The target is Replication P: MSQVTTLNQTTTKQAPVIAEKLIDRVFEQLIASCPTLLTVQPEQLKILKQQWILGFAENGIKTFEQVKRGMAAARAKTNGYLPSVGEFISWCNNYNNHELGLPTLEELEARLQKYFGYAKEPHNFKFRSRAEYYLLKTIYDGYGKKKWEDCQKAMPKILAEVVEKARTGFEFPQIPELLEKKPKVIPPEVSKNGLAKIKEIMGIA

The starting design is a 70-residue minibinder: SKKELVKKLREKGSFYSGEALEIFLEYVLEDLGIPISFEKRKEIAELFDELKYNFKIPGFAEEFVKEVFN

The site has two parts. Around the target's Gln113, Phe116 and Trp148, aromatic surface is mixed with polar groups and meets binder helices 2 and 3. A greasier target helix, carrying Leu195, Ile198, Ile201 and Met202, meets binder helices 2, 3 and 4. Every residue numbered above 100 here is the target's, and the rest are the binder's.

All structures and binding effects below are computed rather than measured. Each step makes replacements in the incumbent, the best design so far, and is compared with it.

## Step 1: Gly18 and Lys40

With histidine in place of Gly18 and tyrosine in place of Lys40, should we expect improvement? No, expect a steep decline. Gly18 just grazes the target's Gly117 and Tyr118, while Lys40 rests on Ile201. A ring may be hard to fit where glycine sat, but the variant cannot be placed reliably on the target, so that is conjecture. The starting design stays.

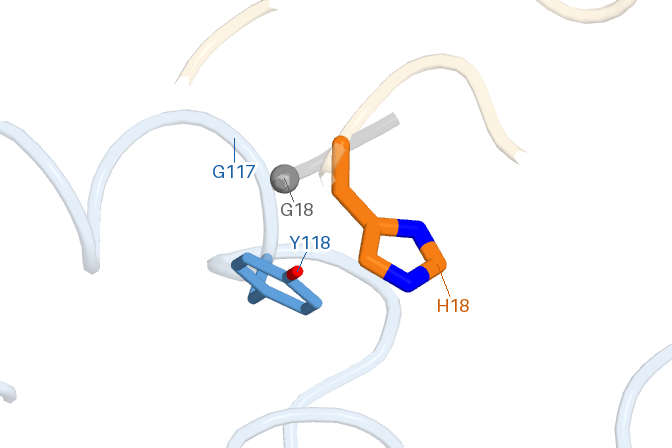
Histidine (new, orange) in place of Gly18 (old, gray), beside the target's Gly117 and Tyr118 (blue). Dashes in these pictures mark polar contacts in a single prediction; the description keeps to bonds found in a majority of the models.

## Step 2: Arg41, Leu47 and Leu51

Is it favourable to put leucine in place of Arg41, methionine in place of Leu47 and valine in place of Leu51? No, it is predicted to be unfavourable, and we discard it. In the incumbent, Arg41 hydrogen-bonds to the target's Gln113, Leu47 lies against Lys197 and Ile198, and Leu51 meets Ser191. Leucine's side chain cannot supply that hydrogen bond, though no dependable model shows what happens instead.

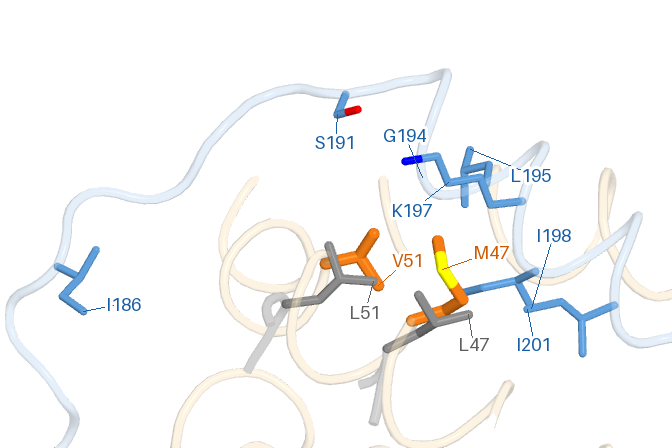
Methionine in place of Leu47 and valine in place of Leu51, near the target's Ser191, Lys197 and Ile198.

## Step 3: Glu43 and Leu47

How would you rate aspartate in place of Glu43 with methionine in place of Leu47: positive, negative or null for affinity? Strongly negative, by prediction, so neither is kept. Both original residues lean on the greasy target helix, Glu43 at Ile201. Aspartate keeps the charge but shortens the reach, and methionine is floppier than leucine. Either might loosen the packing; the variant's position is too uncertain to tell.

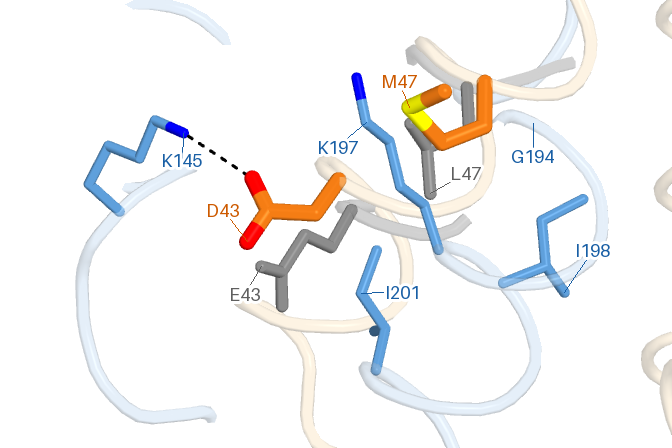
Aspartate in place of Glu43 and methionine in place of Leu47, near the target's Lys197, Ile198 and Ile201.

## Step 4: Lys42 and Glu63

With arginine in place of Lys42 and leucine in place of Glu63, would the binder lose grip? Yes, its predicted grip loosens greatly, and the incumbent stands. Lys42 fits against the target's Tyr140 and Gly144, whereas Glu63 only skims Lys192 and Leu195. Arginine's broader tip may fit poorly despite the same charge, but no trustworthy complex emerges to check this.

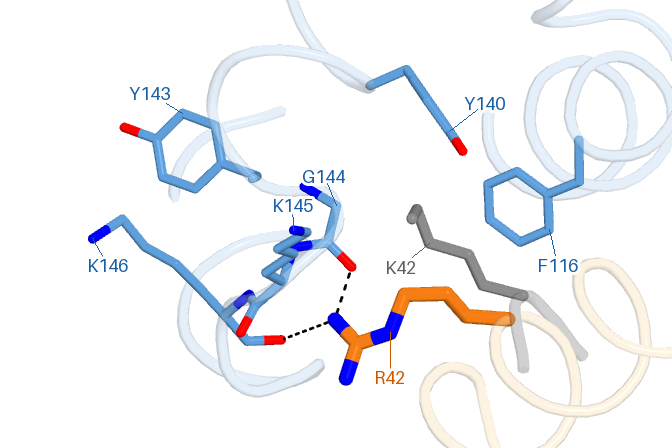
Arginine in place of Lys42, near the target's Phe116, Tyr140 and Gly144.

## Step 5: Ser17, Phe24 and Glu39

Do tyrosine in place of Ser17 and isoleucine in place of both Phe24 and Glu39 make a weaker binder? Yes, a far weaker one is predicted, with no settled binding position, and we drop it. Ser17 hydrogen-bonds to the target's Glu121, Glu39 bonds to the backbone of Trp148, and Phe24 covers Ile198 and Met202. Isoleucine offers neither a polar tip nor a broad ring, so both parts of the site may suffer.

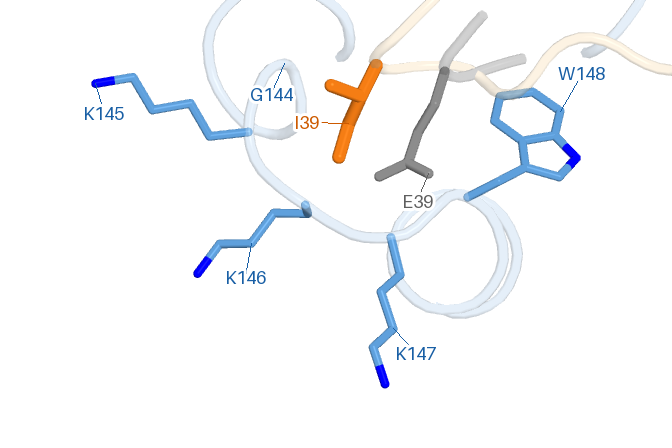
Isoleucine in place of Glu39, near the target's Lys146, Lys147 and Trp148.

## Step 6: Arg41 and Lys42

Does lysine in place of Arg41, with arginine in place of Lys42, give a better or a worse binder? A much worse one, as computed, so the incumbent remains. The variant has no reliable placement, although its net charge is unchanged. This suggests that side-chain shape and hydrogen-bond geometry matter where these helix 3 neighbours meet the target's Gln113, Phe116 and Tyr140.

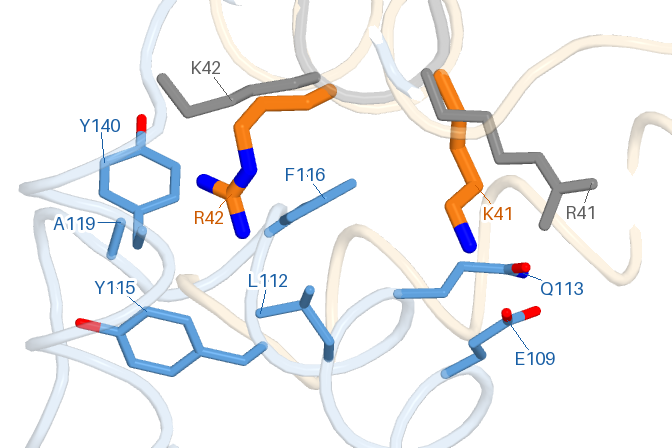
Lysine in place of Arg41 and arginine in place of Lys42, overlaid on the earlier pose near the target's Gln113, Phe116 and Tyr140.

## Step 7: Phe38, Glu39 and Asp49

Should we expect improvement from methionine in place of Phe38, aspartate in place of Glu39 and tyrosine in place of Asp49? Yes, improvement is expected, and all three enter the new incumbent.

Met38 keeps the target's Phe116 and Trp148 as partners and exchanges Leu112 for Gln113. Asp39 rests against Trp148, where glutamate made a backbone hydrogen bond. Tyr49 retains Lys120 and also reaches Glu121, plausibly helped by a larger surface and no negative charge to repel it. Elsewhere, Ser17 adds a backbone hydrogen bond to Glu121, and Phe60 settles on Leu195. The credit belongs to the set.

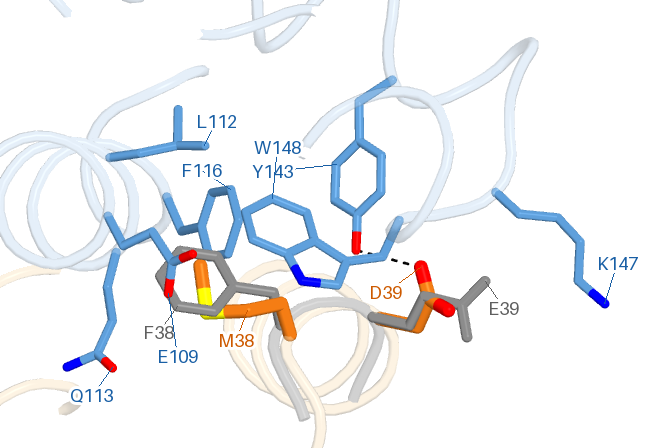
Methionine in place of Phe38 and aspartate in place of Glu39, near the target's Gln113, Phe116 and Trp148.

## Step 8: Leu29 and Leu51

Is arginine in place of Leu29, with methionine in place of Leu51, favourable for binding? No, the prediction is unfavourable, and neither is retained. Position 29 makes no lasting target contact either way. Met51 keeps Ser191, gives up Ile186 and reaches Gly194, Leu195 and Ile198. However, Ser17 loses hydrogen bonds to Gly117 and Glu121, and Tyr16 leaves Asn124. These distant losses may outweigh the gains.

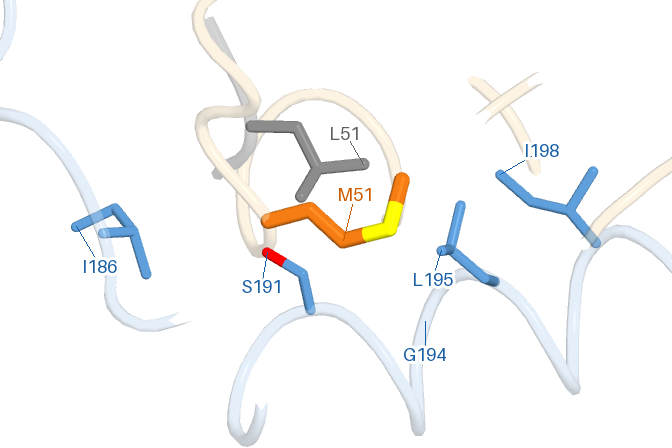
Methionine in place of Leu51, near the target's Ile186, Ser191, Leu195 and Ile198.

## Step 9: Ala45, Phe60 and Glu63

Is tyrosine in place of both Ala45 and Glu63, with leucine in place of Phe60, positive, negative or null for affinity? Negative, as modelled, so the incumbent holds. Tyr45 keeps alanine's contact with the target's Phe116, adds Gly117 and hydrogen-bonds to the Gln113 backbone. Yet Leu25 and Arg41 lose Gln113, perhaps displaced by the ring. The smaller Leu60 no longer holds Leu195, and position 63 remains peripheral.

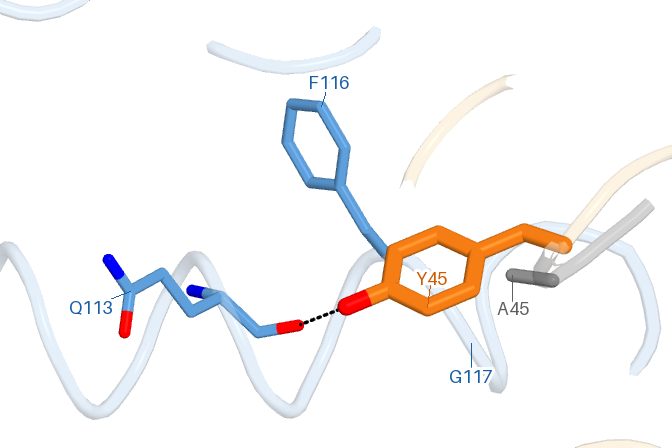
Tyrosine in place of Ala45, near the target's Gln113, Phe116 and Gly117.

## Step 10: Gly18, Glu22 and Glu63

Would aspartate in place of both Gly18 and Glu22, with proline in place of Glu63, loosen the grip? Yes, severely in the prediction, and we set them aside. In the incumbent, Gly18 and the target's Gly117 share a backbone hydrogen bond, and Glu22 lies against Lys114. Aspartate could crowd that close backbone approach, and proline could disrupt helix 4, though there is no credible bound structure to inspect.

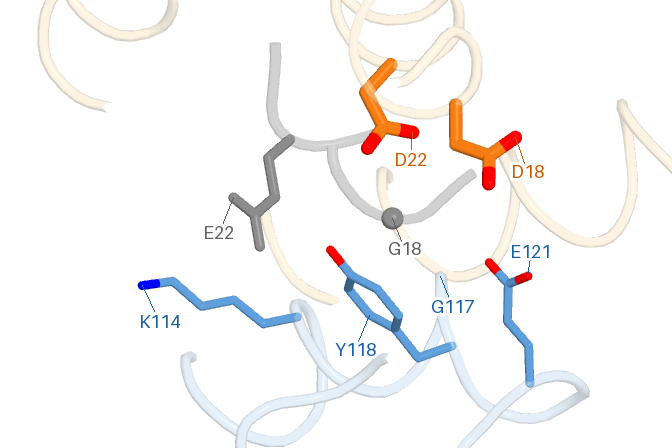
Aspartate in place of Gly18 and Glu22, overlaid on the earlier pose near the target's Lys114, Gly117 and Tyr118.

## Step 11: Glu22, Pro35 and Glu63

Is the binder weaker with arginine in place of Glu22, valine in place of Pro35 and glutamine in place of Glu63? Yes, it is predicted to be much weaker, and nothing carries forward. Its placement is unresolved. Arginine may repel the target's Lys114, while Pro35, though it has no steady target contact, may help shape the loop before helix 3.

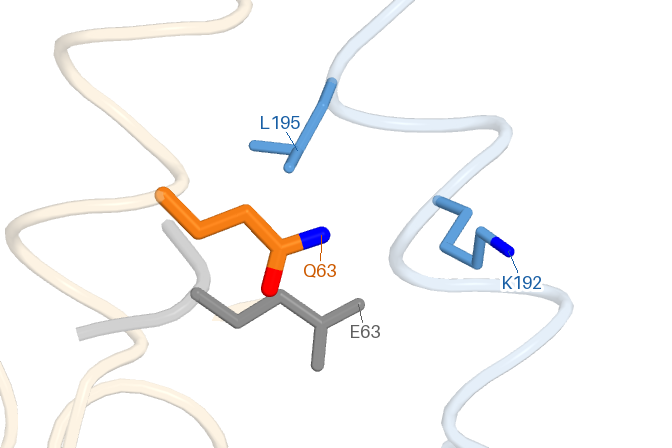
Glutamine in place of Glu63, near the target's Lys192 and Leu195.

## Step 12: Phe24 and Lys42

Do lysine in place of Phe24 and glutamate in place of Lys42 make the binder better or worse? Far worse, by computation, leaving the incumbent unchanged. One replacement puts charge where a ring covers the target's Ile198 and Met202; the other reverses the charge beside Phe116 and Tyr140. Either could be costly, but no convincing docked arrangement is found.

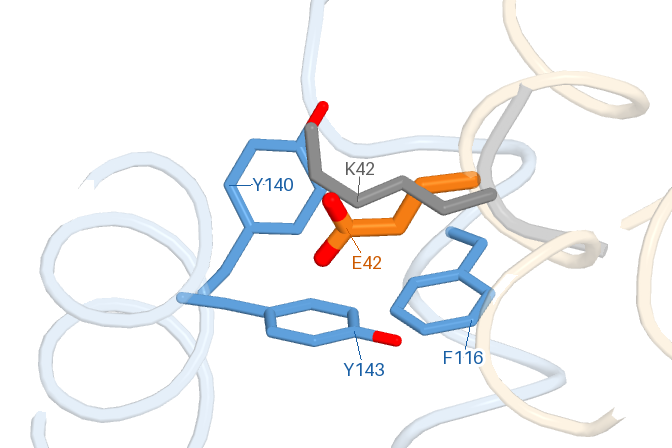
Glutamate in place of Lys42, overlaid on the earlier pose near the target's Phe116, Tyr140 and Tyr143.

## Step 13: Val28 and Met38

Should isoleucine in place of Val28 and phenylalanine in place of Met38 improve the binder? No, a decline is expected, so we keep neither. Ile28 touches the target's Met202 just as valine does. Phe38 retains Phe116 and Trp148 but trades Gln113 for Glu109 and Leu112, while Phe60 slips off Leu195. Flexible methionine may seat the binder better, although the extra bulk at 28 could also matter.

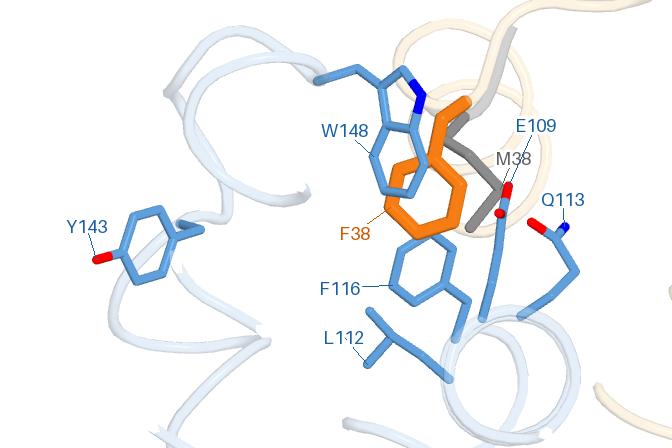
Phenylalanine in place of Met38, near the target's Leu112, Gln113, Phe116 and Trp148.

## Step 14: Phe60 and Glu67

Is methionine in place of Phe60, with glutamine in place of Glu67, a favourable change? No, it is modelled as unfavourable, and the incumbent stays. On helix 4, Gln67 preserves contact with the target's Leu195, but Met60 loses it. Glu121 also loses a hydrogen bond from Ser17 and its salt bridge with Lys52. New bonds from Glu22 to Tyr118 and from Lys42 to the Lys146 backbone apparently do not compensate.

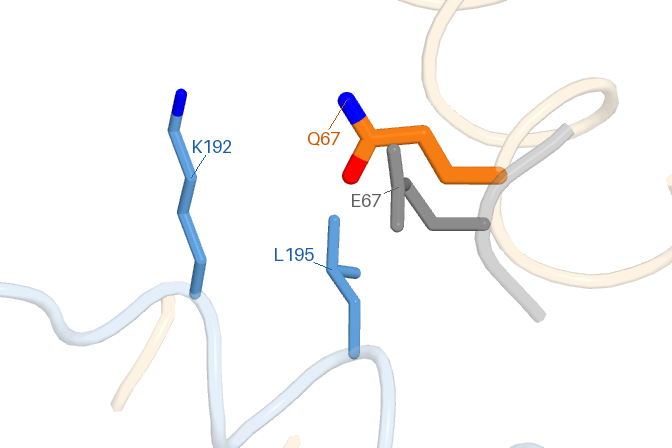
Glutamine in place of Glu67, near the target's Lys192 and Leu195.

## Step 15: Leu21 and Lys40

How would you rate tyrosine in place of Leu21 with glutamine in place of Lys40: positive, negative or null? Strongly positive for predicted affinity, and this variant becomes the incumbent.

Leu21 simply rests on the target's Phe116. Tyr21 keeps that contact, extends over Gly117 and hydrogen-bonds to the Gln113 backbone. Glycine leaves a helix surface exposed, which may suit a flat ring with a polar tip. Gln40 meets Ile201 as lysine does. Glu22 gains a bond to Tyr118 and Ile34 reaches Met202, though Tyr16 and Ser17 give up contacts. Tyr21 is the more visible explanation, but neither replacement is tested alone.

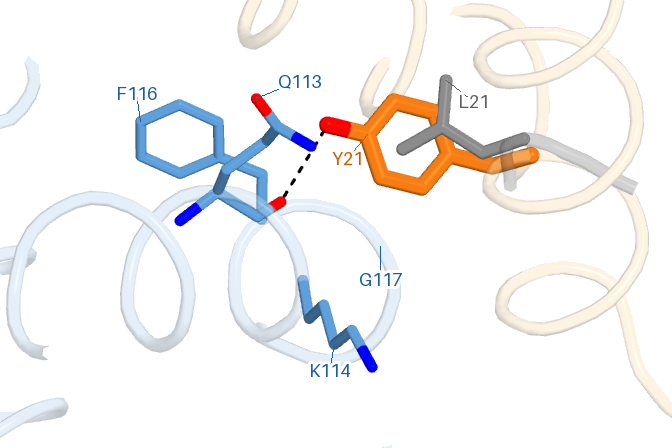
Tyrosine in place of Leu21, near the target's Gln113, Phe116 and Gly117.

## Step 16: Met38 and Asp39

With phenylalanine in place of Met38 and glutamate in place of Asp39, would the binder lose grip? Yes, its computed grip loosens sharply, so Met38 and Asp39 stay. Phe38 leaves the target's Glu109 and Gln113 for Leu112, Tyr143, Gly144 and Cys151. The incumbent's Asp39 now lies against Lys147 and Trp148 and bonds to the latter's backbone, whereas Glu39 only brushes the nearby loop. Tyr21 also loses its bond to Gln113, suggesting that the restored starting pair shifts the binder's seating.

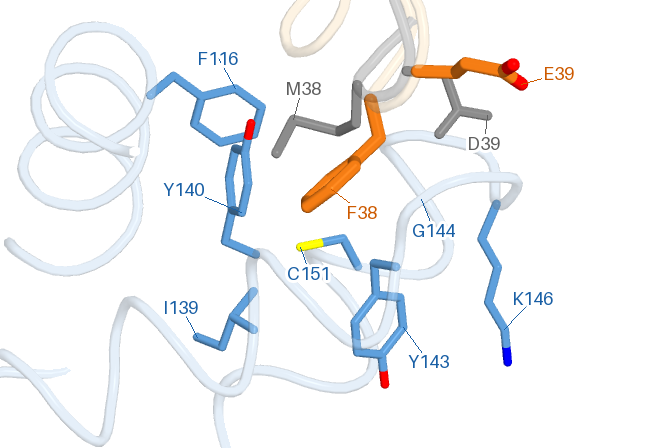
Phenylalanine in place of Met38 and glutamate in place of Asp39, with the old binder overlaid on the new pose, near the target's Phe116, Tyr143 and Gly144.

## Step 17: Leu29, Lys42 and Ala45

Do arginine in place of both Leu29 and Lys42 and serine in place of Ala45 weaken the binder? Yes, it is expected to be far weaker, and we reject all three. Position 29 still has no stable target partner. Arg42 adds a hydrogen bond to the target's Lys146 backbone but stops nestling against Tyr140 and Gly144. Ser45 adds one to the Phe116 backbone, while Glu46 loses its bond to Tyr140. New hydrogen bonds must pay for displacing water, and these may not repay the lost packing.

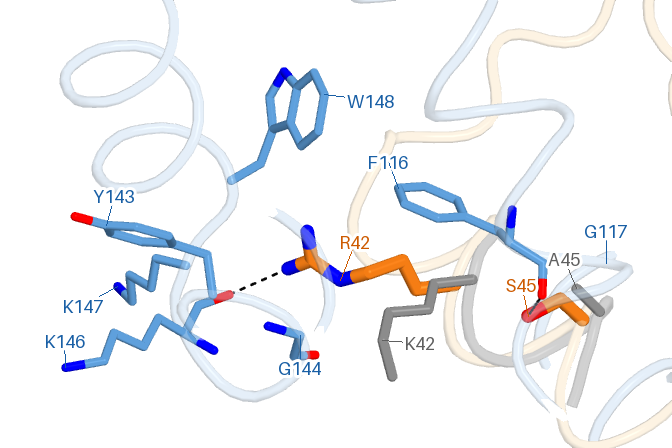
Arginine in place of Lys42 and serine in place of Ala45, near the target's Phe116, Gly144 and Lys146.

## Step 18: Tyr21, Met38 and Lys42

Is the binder better or worse with isoleucine in place of Tyr21, glycine in place of Met38 and methionine in place of Lys42? Much worse, by prediction, and none is adopted. The replacements remove the hydroxyl near the target's Gln113, the side chain against Trp148 and the charge near Gly144. All three positions also touch Phe116 in the incumbent. With no dependable complex, we cannot divide the blame.

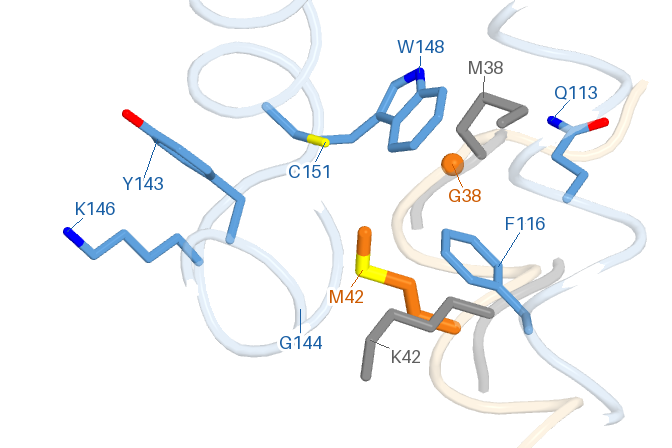
Glycine in place of Met38 and methionine in place of Lys42, near the target's Phe116, Gly144 and Trp148.

## What the target wants

The best design overall comes from step 15 and is predicted to bind far better than the start. It carries Met38, Asp39 and Tyr49 from step 7, plus Tyr21 and Gln40.

Its sequence is: SKKELVKKLREKGSFYSGEAYEIFLEYVLEDLGIPISMDQRKEIAELFYELKYNFKIPGFAEEFVKEVFN

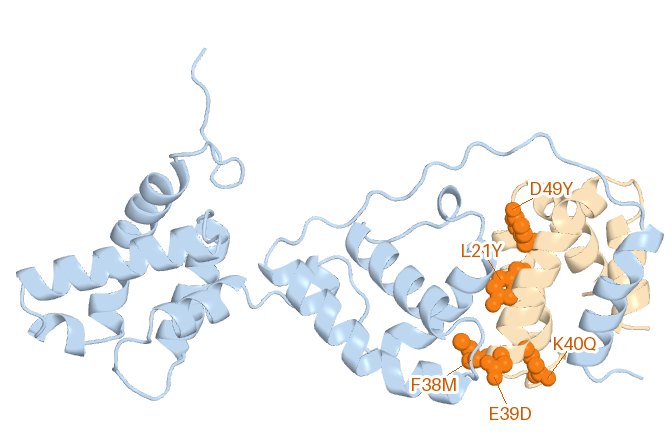
The final complex, with the target pale blue, the binder pale orange and side chains that differ from the start as orange spheres.

Around the target's Phe116, the predictions favour close packing combined with well-placed hydrogen bonds: tyrosine at binder position 21, flexible methionine at 38, short aspartate at 39, arginine at 41, lysine at 42 and small alanine at 45. At the polar rim, they favour glycine at 18, Glu22 against the target's Lys114 and Tyr118, and Ser17, Tyr49 and Lys52 around its Glu121.

Along the greasy target helix from Leu195 to Met202, they favour hydrophobic cover from the binder's Phe24, Val28, Ile44, Leu47, Phe60 and Phe64.

They disfavour variants that replace Lys42, even with arginine, remove the rings at 24 or 60, reverse the charge at 22, or gain local contacts at the expense of established ones. Because every step combines replacements, these preferences are firmer for the combinations than for any single residue.